# Editing a nanobody against an Escherichia coli fimbrial chaperone

The target is a fimbrial biogenesis chaperone from Escherichia coli, possibly a single domain of it: MQLAIRSRIKFFFRPAHLKLTPNDAYLKVTWHQEEGRIKAVNPTPYYITYNKIAVDQNKHLTPVEHGGMIPPFSSTVFALKGRTAPASKVSWVIVNDYGGYQQGESVLE

The starting binder is a nanobody of 114 residues: QVQLVESGGGLVQAEGSLRLSCLVSGDIGSYYALGWYRQAPGKQREFVARILSNGDTTYADSVRGRFTISKDNSKKTLYLQMGSLQPEDTAVYYCRLINEGDYWGQGTQVTVSS

Folding the sequences together gives this model.
């Protein structure tokens, strides 16, 4: 028997929801600007580790003081390196499960 | 099996209030995120508010101070109290649960007339 996978063919017809994967979790983080800080909310069951985080203010990037980790189903507040006007985007670099880096952007909510 | 059923939508005048409910059925576990999203005609679905299983709440900047998210664990119900409603809040509102899965309700229409 090839593992139990084939006996689960009807299992593949589960509509209405998808199981999350570690590679998709960072796309579900929401970002919220507070005065001098940015709050990141991780609504997933996976840890997410950021190497770099910066807010984009009219093409000027203001980095956070220190990157860090957001545990599952929790939030982390990052202090910004300076005062910022309201921004529209966050640029980030995560550390993936294989020790590599992945770059992306998210809108501020 | 997990199901999310929204209710409480309707027609309301500007500056009015509504309370949305989302009945959560099934076993969702101890670690999760429950939230509200909305989609206006011709726009992408956008985040409104979220409450984590530990009670931490977060709001989109556009609704902060006007909307309040809460949950009643004994009734298995997520709420969104919406105050100071404006025509721009007109949308279909969706309940969302994320645990090891990612679940959406069918939505409830909110229409704010001027």
């Amino acid at each position: 028997m090839q593992l139990a996978i084939r006996s689960r063919i009807k299992f593949f017809f589960r509509p209405a929801h998808l199981k999350l994967t570690p590679n998709d979790a960072y796309l579900k983080v929401t970002w919220h600007q507070e005065e001098g800080r940015i709050k990141a909310v991780n609504p997933t069951p996976y840890y997410i580790t950021y190497n770099k985080i910066a807010v984009d203010q009219n093409k000027h990037l203001t980095p956070v003081e220190h990157g860090g980790m957001i545990p599952p189903f929790s939030s982390t507040v990052f202090a910004l390196k300076g005062r910022t006007a309201p921004a529209s985007k966050v640029s980030w670099v995560i550390v993936n499960d294989y020790g590599g880096y992945q770059q992306g952007e998210s809108v501020l909510e | 099996q997990v199901q999310l059923v929204e209710s409480g939508g309707g027609l309301v005048q500007a500056e009015g209030s509504l309370r949305l409910s989302c009945l959560v059925s099934g076993d969702i576990g101890s670690y999760y995120a429950l939230g509200w999203y909305r989609q206006a005609p011709g726009k992408q679905r956008e985040f409104v508010a979220r409450i984590l299983s530990n009670g931490d709440t977060t709001y989109a900047d556009s609704v902060r101070g006007r909307f309040t998210i809460s949950k009643d664990n004994s009734k298995k119900t997520l709420y969104l109290q919406m105050g100071s409603l404006q025509p721009e809040d007109t949308a279909v509102y969706y309940c969302r649960l994320i645990n090891e899965g990612d679940y959406w309700g069918q939505g409830t229409q909110v229409t704010v007339s001027s």

Residues are numbered sequentially along each chain, without an antibody numbering scheme. All structures and binding effects here are computed, and confirming them would take experiments.

The site consists largely of strands. The binder's CDR1 rests against target P43 and F73, while CDR2 covers target T30, H32, K39, V41 and F73 through S75. CDR3 reaches target L18, K28 and P43, and the framework meets target T30, H32 and E109. Each step is made on, and compared with, the parent, meaning the best design so far.

## Step 1: D56->W

Binder D56, in CDR2, forms a salt bridge with target K39 and a hydrogen bond to S75. Replacing it with tryptophan is predicted to weaken binding greatly, and the parent stays. The variant has no reliable docking position. A bulky, uncharged ring probably suits this polar spot badly, since it cannot replace the carboxylate as a salt bridge partner.

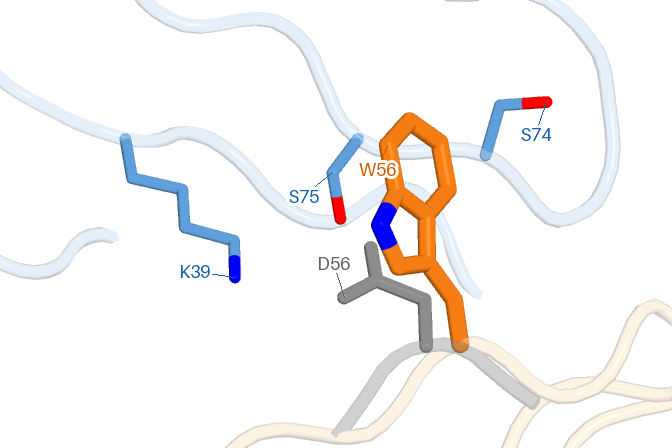
D56->W beside target K39, S74 and S75, with the old side chain gray, the new one orange and target residues blue. In every panel, a dashed line is a polar contact in that particular model; the text follows the consensus of the predictions, so the two can differ.

## Step 2: Y59->K and D102->T

Binder Y59, in CDR2, hydrogen bonds through the backbone to target H32. In CDR3, D102 pairs its backbone with that of target L18 and forms a salt bridge with K28. The variant ranks far lower and is dropped. Its placement is uncertain. Losing the acid opposite K28 is a plausible cause, though either edit could contribute.

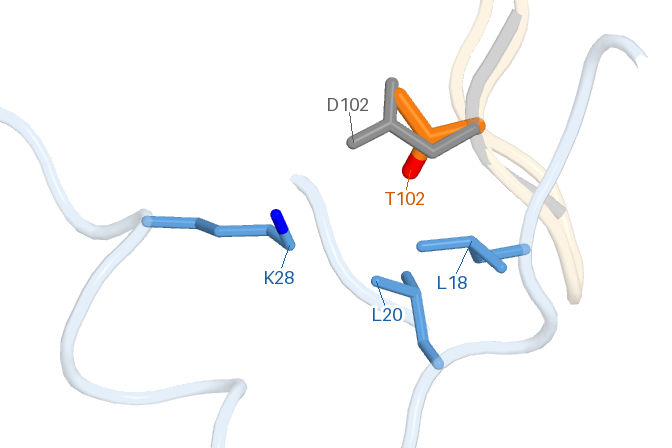
D102->T laid onto the parent's pose, with target L18, L20 and K28.

## Step 3: Y59->P

Here binder Y59, with its backbone bond to target H32, changes alone. The result is a large predicted loss, so tyrosine stays. No dependable complex emerges. Proline restricts the backbone and lacks an amide hydrogen, which may distort this stretch of CDR2.

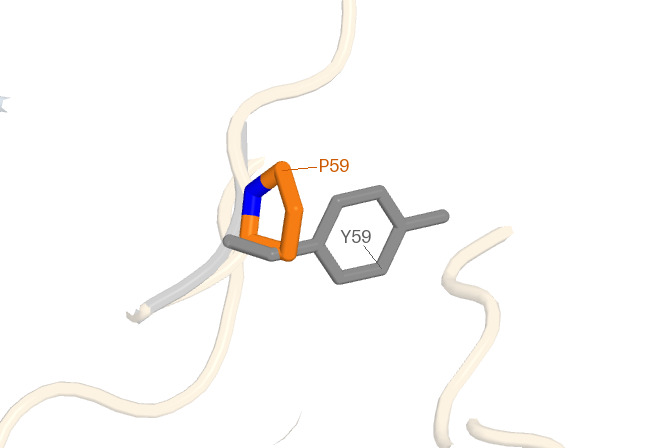
Y59->P laid onto the parent's pose, with no target residue near enough to draw.

## Step 4: Y32->W

Binder Y32, in CDR1, only grazes target F73. Tryptophan is predicted to improve binding, and this variant becomes the parent. W32 touches F73 just as lightly, and the backbone bond from binder Y59 to target H32 disappears. The contacts do not explain the gain.

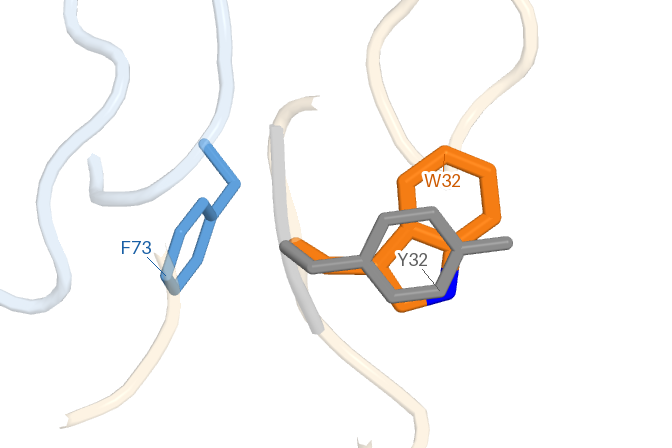
Y32->W beside target F73.

## Step 5: L52->Y and T57->V

In CDR2, binder L52 nestles against target V41, F73 and S74, and T57 makes a backbone hydrogen bond to K39. Together the edits give a much poorer predicted binder, which is set aside. It cannot be placed with confidence. Tyrosine may be too large for the space leucine fills, but the valine's share is unknown.

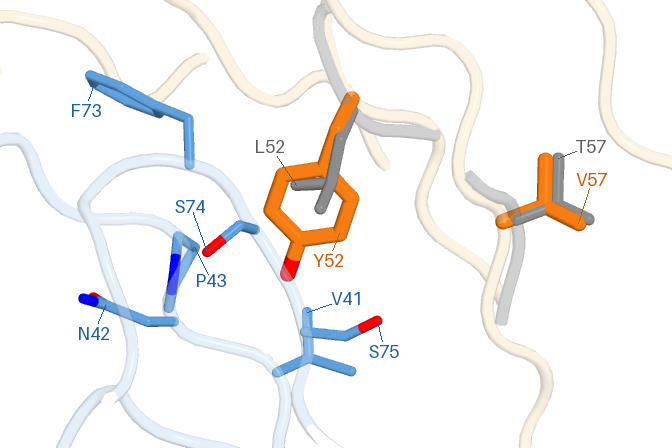
L52->Y and T57->V laid onto the parent's pose, with target V41, N42, P43, F73, S74 and S75.

## Step 6: A33->L and D56->G

Binder A33, in CDR1, lies against target P43, while D56 engages K39 and S75. This pair is predicted to impair binding severely, and neither edit is kept. Again no binding mode is well defined. Leucine may crowd P43, and glycine removes the acid, so either could be responsible.

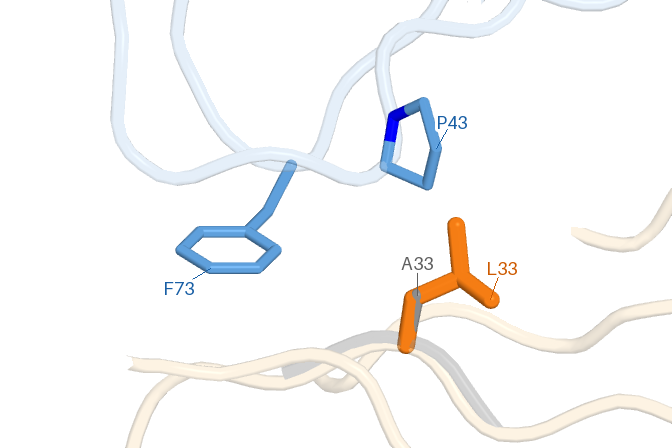
A33->L laid onto the parent's pose, with target P43 and F73.

## Step 7: Y31->R and G101->W

Binder Y31, in CDR1, rests on target F73, and G101, in CDR3, has no lasting target contact. The variant ranks higher, and both edits carry forward. R31 keeps the F73 contact and adds a hydrogen bond to the backbone of target P72. W101 lies across target H17, L18 and K19, and binder W104 gains a backbone pairing with target A16. The indole probably buries surface that glycine left open, although the gain cannot be divided between the edits.

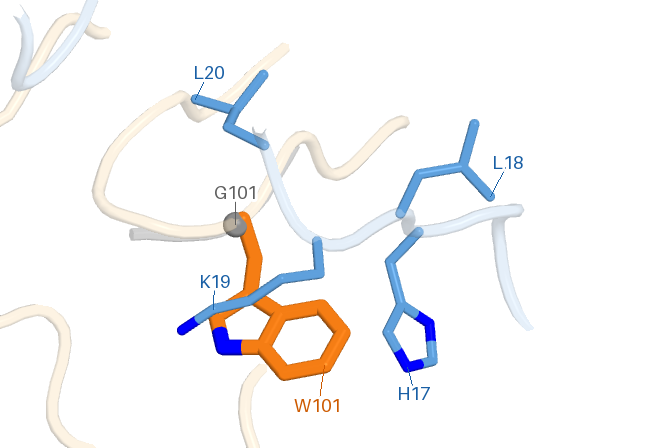
G101->W with target H17, L18, K19 and L20, the old binder laid onto the new pose.

## Step 8: D56->E and N99->S

Binder D56 bonds with target K39 and S75, while N99, in CDR3, brushes target L20, P45 and F73. Predicted binding is essentially unchanged, so the parent stands. E56 keeps both the salt bridge and the hydrogen bond, and S99 remains peripheral. Binder T58 loses its hydrogen bond to target K39. The site appears to accept either length of acid.

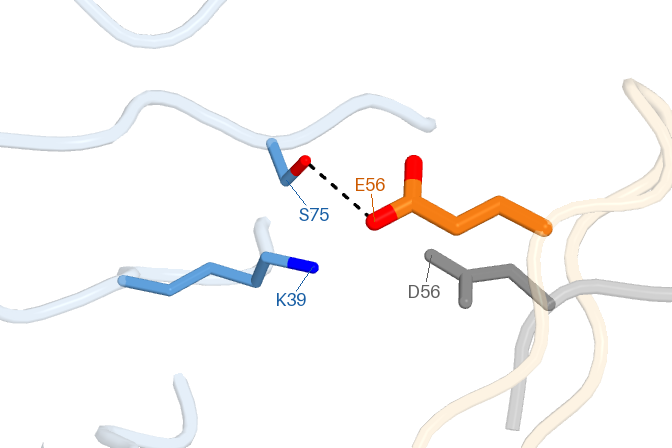
D56->E with target K39 and S75.

## Step 9: S53->D and D56->E

Binder S53, in CDR2, makes no persistent target contact, and D56 still pairs with target K39 and S75. The combination is predicted to strengthen binding and becomes the parent. D53 lightly touches target F73, and E56 preserves the aspartate's interactions. Binder Y59 regains its backbone bond to target H32, while T58 loses its bond to K39. Comparison with step 8 hints that D53 helps, but neither variant isolates it, and its slight contact offers little explanation.

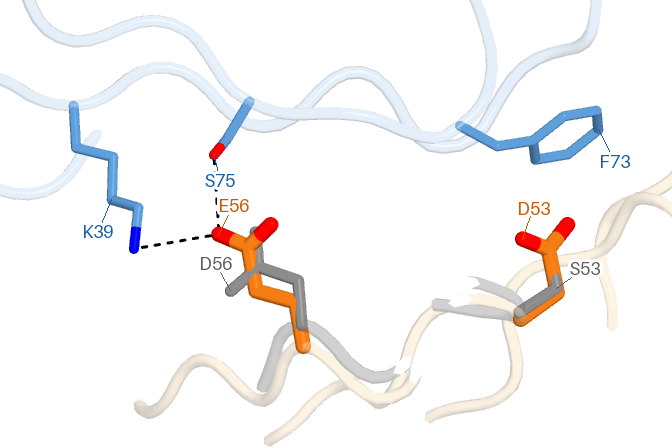
S53->D and D56->E with target K39, F73 and S75.

## Step 10: A33->I and N54->Q

Binder A33 sits against target P43, and N54, in CDR2, skims F73. A large predicted loss follows, leaving the parent in place. The variant has no trustworthy pose. As in step 6, a larger residue at 33 may not fit against P43, though both variants carry a second edit.

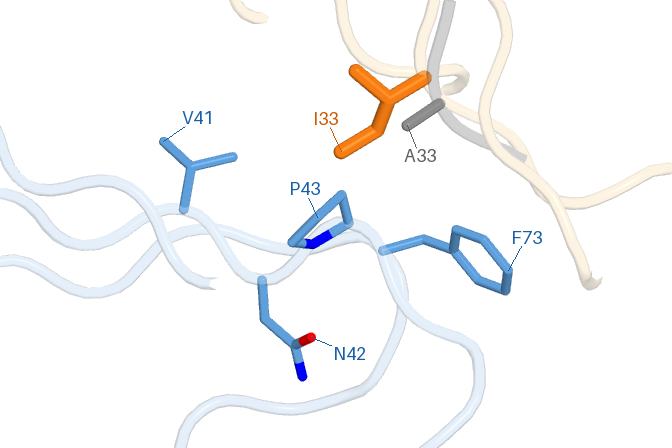
A33->I with target V41, N42, P43 and F73.

## Step 11: R31->M

In the current parent, binder R31 lies against target F73, without the P72 bond seen earlier. Methionine ranks lower, so arginine is retained. M31 also contacts F73, so packing alone does not explain the difference. Arginine's charged, flat guanidinium group may suit the aromatic ring and nearby backbone better.

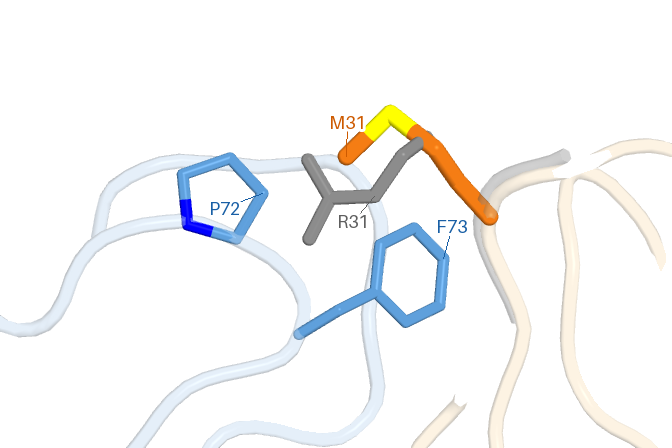
R31->M with target P72 and F73.

## Step 12: R50->L and D102->S

Binder R50, in CDR2, hydrogen bonds to target T30 and presses against T30 and P43. D102 holds the backbone of target L18 and the charge of K28. The edits are predicted to weaken binding sharply and are discarded. L50 retains only the P43 contact. S102 keeps the backbone pairing and touches target L20, but forms no salt bridge. The lost polar interactions probably outweigh the added packing.

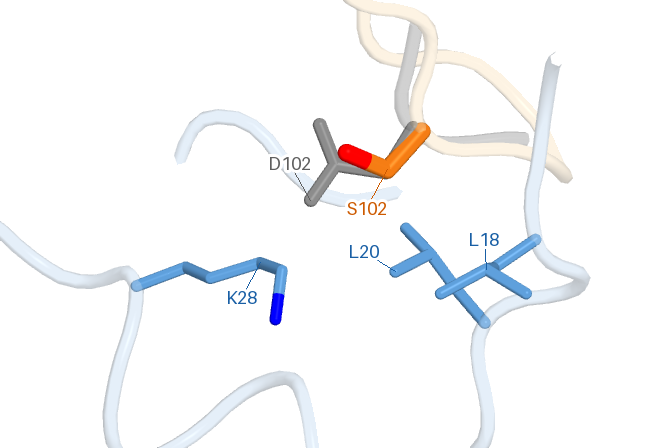
D102->S with target L18, L20 and K28.

## Step 13: W32->D and R96->W

Binder W32 grazes target F73, and R96, in CDR3, sits near the like charge of target K28. This variant is a far poorer predicted binder and goes no further. D32 still grazes F73, W96 finds no stable contact, the pose shifts, and binder E100 loses a salt bridge with target K19. Any relief of repulsion is apparently outweighed, perhaps because one or both original residues support the loops.

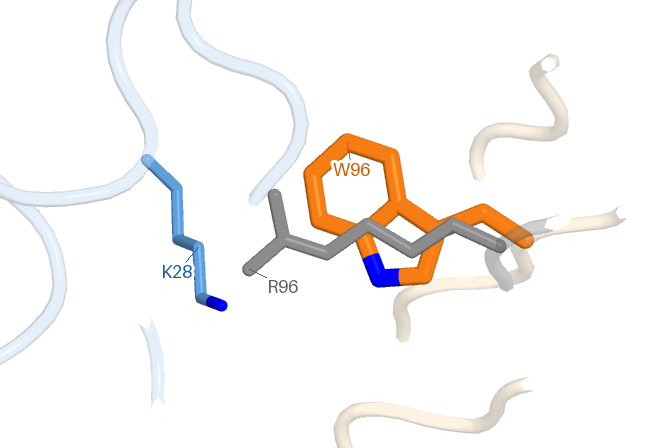
R96->W with target K28.

## Step 14: T58->V and N99->D

Binder T58, in CDR2, packs against target H32 and V41, while N99 lightly meets L20, P45 and F73. The pair ranks much lower, and the parent is kept. Both new residues make the same contacts as the old. Binder Q1 gains a hydrogen bond to target H17, and Y59 loses its bond to target H32. These small changes leave so large a drop unexplained.

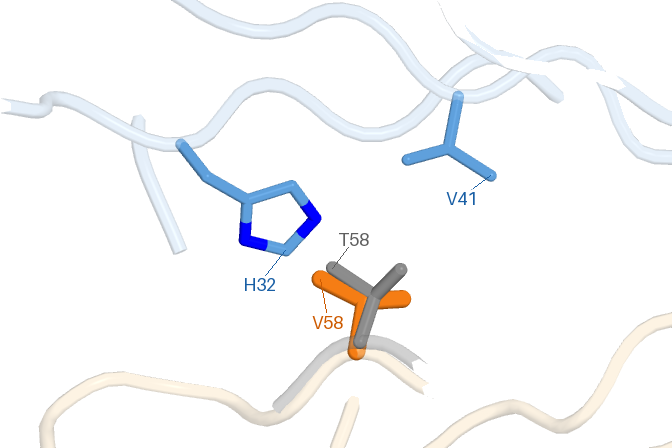
T58->V with target H32 and V41.

## Step 15: Y59->R

Binder Y59 again has its backbone bond to target H32. With arginine the design ranks about level, and tyrosine stays. R59 merely brushes H32, while binder I98 gains contact with target L20. The bond thus seems dispensable, which suggests that proline's effect in step 3 came from backbone shape. Tolerance of a positive charge here also points toward D102->T as the likelier problem in step 2.

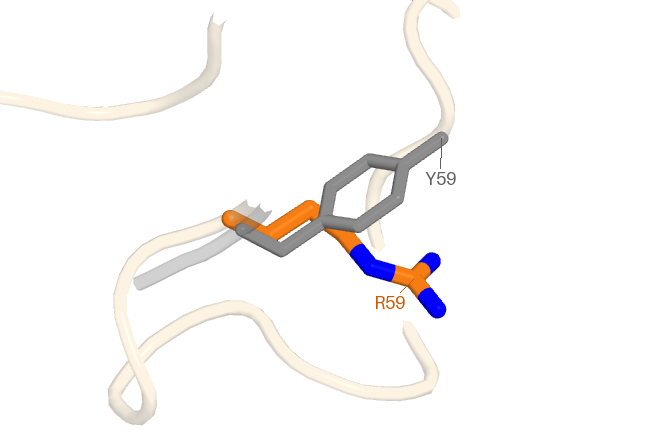
Y59->R, with no target residue near enough to draw.

## Step 16: E100->D

Binder E100, in CDR3, forms a salt bridge with target K19 and pairs with the backbone of L20. Aspartate makes little difference to predicted binding and is not adopted. The shorter side chain loses the salt bridge, but the backbone pairing survives. This particular charge pair probably contributes little.

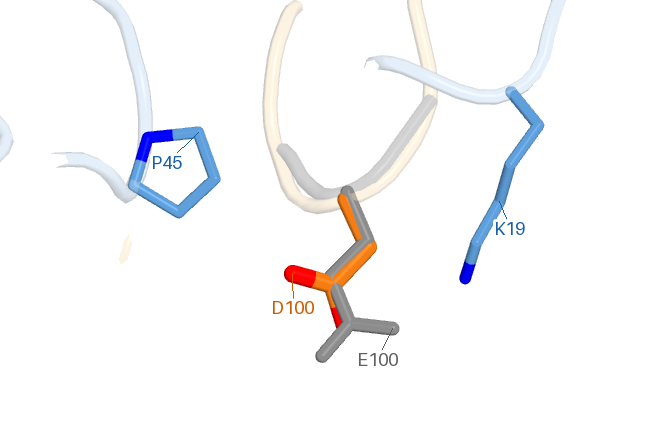
E100->D with target K19 and P45.

## Step 17: N99->Y and E100->W

Binder N99 skims target L20, P45 and F73, and E100 engages K19 and L20. The two aromatic replacements are predicted to impair binding greatly, so the parent remains. Y99 stays peripheral. W100 keeps the backbone pairing and trades the salt bridge for packing on target P45 and Y46, while binder Y59 loses its bond to target H32. Since each lost bond was spared elsewhere, two large neighboring rings may instead strain CDR3.

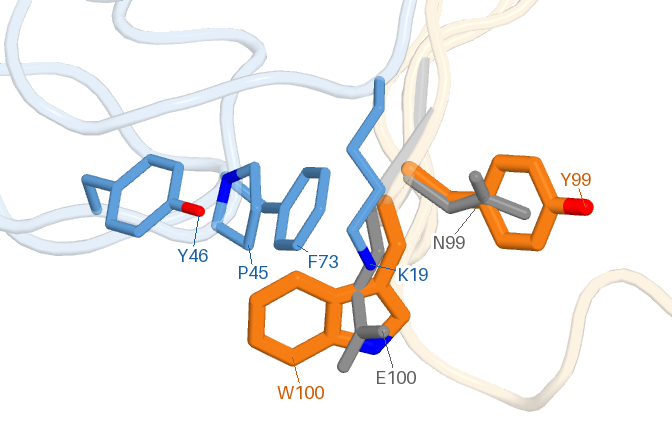
N99->Y and E100->W with target K19, P45, Y46 and F73.

## Step 18: N54->S and E100->D

Binder N54 lightly touches target F73, and E100 bonds with K19 and L20. The variant ranks about the same as the parent, which is retained. S54 makes no lasting contact, and D100 again keeps only the backbone pairing. Neither original side chain appears essential.

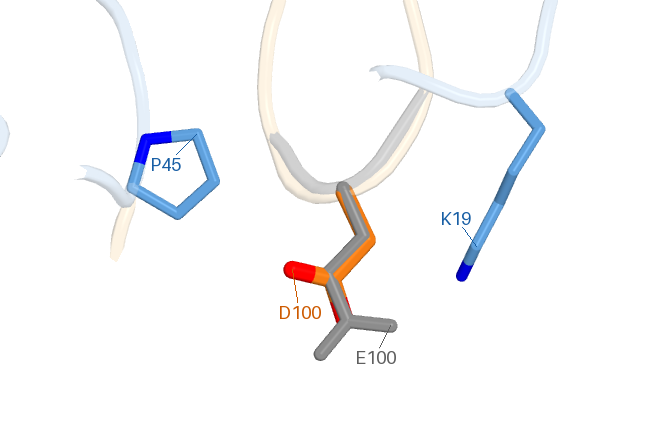
E100->D with target K19 and P45.

## The final design

The best design is the one from step 9, carrying Y31->R, Y32->W, S53->D, D56->E and G101->W. It is a far better predicted binder than the start, and its interface is modelled with confidence.

Its sequence is: QVQLVESGGGLVQAEGSLRLSCLVSGDIGSRWALGWYRQAPGKQREFVARILDNGETTYADSVRGRFTISKDNSKKTLYLQMGSLQPEDTAVYYCRLINEWDYWGQGTQVTVSS

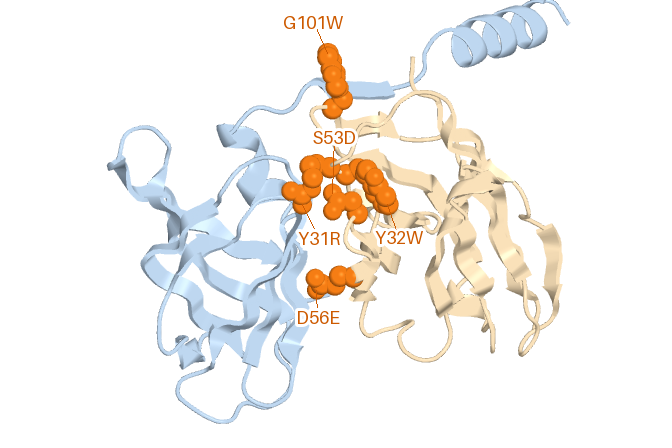
The final complex, with the target pale blue, the binder pale orange and the side chains that differ from the start as orange spheres.

## What this target wants

The predictions favor an acid of either length at binder position 56, facing target K39 and S75. They also support keeping D102 opposite target K28 and R50 against T30, although these were changed only in pairs. CDR3's backbone pairs with target L18 and L20, and the best design lays W101 across target H17 through K19. Around target F73, arginine is preferred to methionine at binder 31 and tryptophan to tyrosine at 32, with D53 a possible further help.

The central packing on target V41, P43 and F73 appears to suit the compact binder residues A33, L52 and T58, with I98 alongside. Framework F47, A60 and D61 contact target E109 but were never varied. Binder positions 54, 59 and 100 tolerate some substitutions.

The predictions disfavor removing the acid at 56 and placing proline at 59. Paired edits also warn against enlarging 33 or 52, combining W32->D with R96->W or T58->V with N99->D, and putting aromatic rings at both 99 and 100.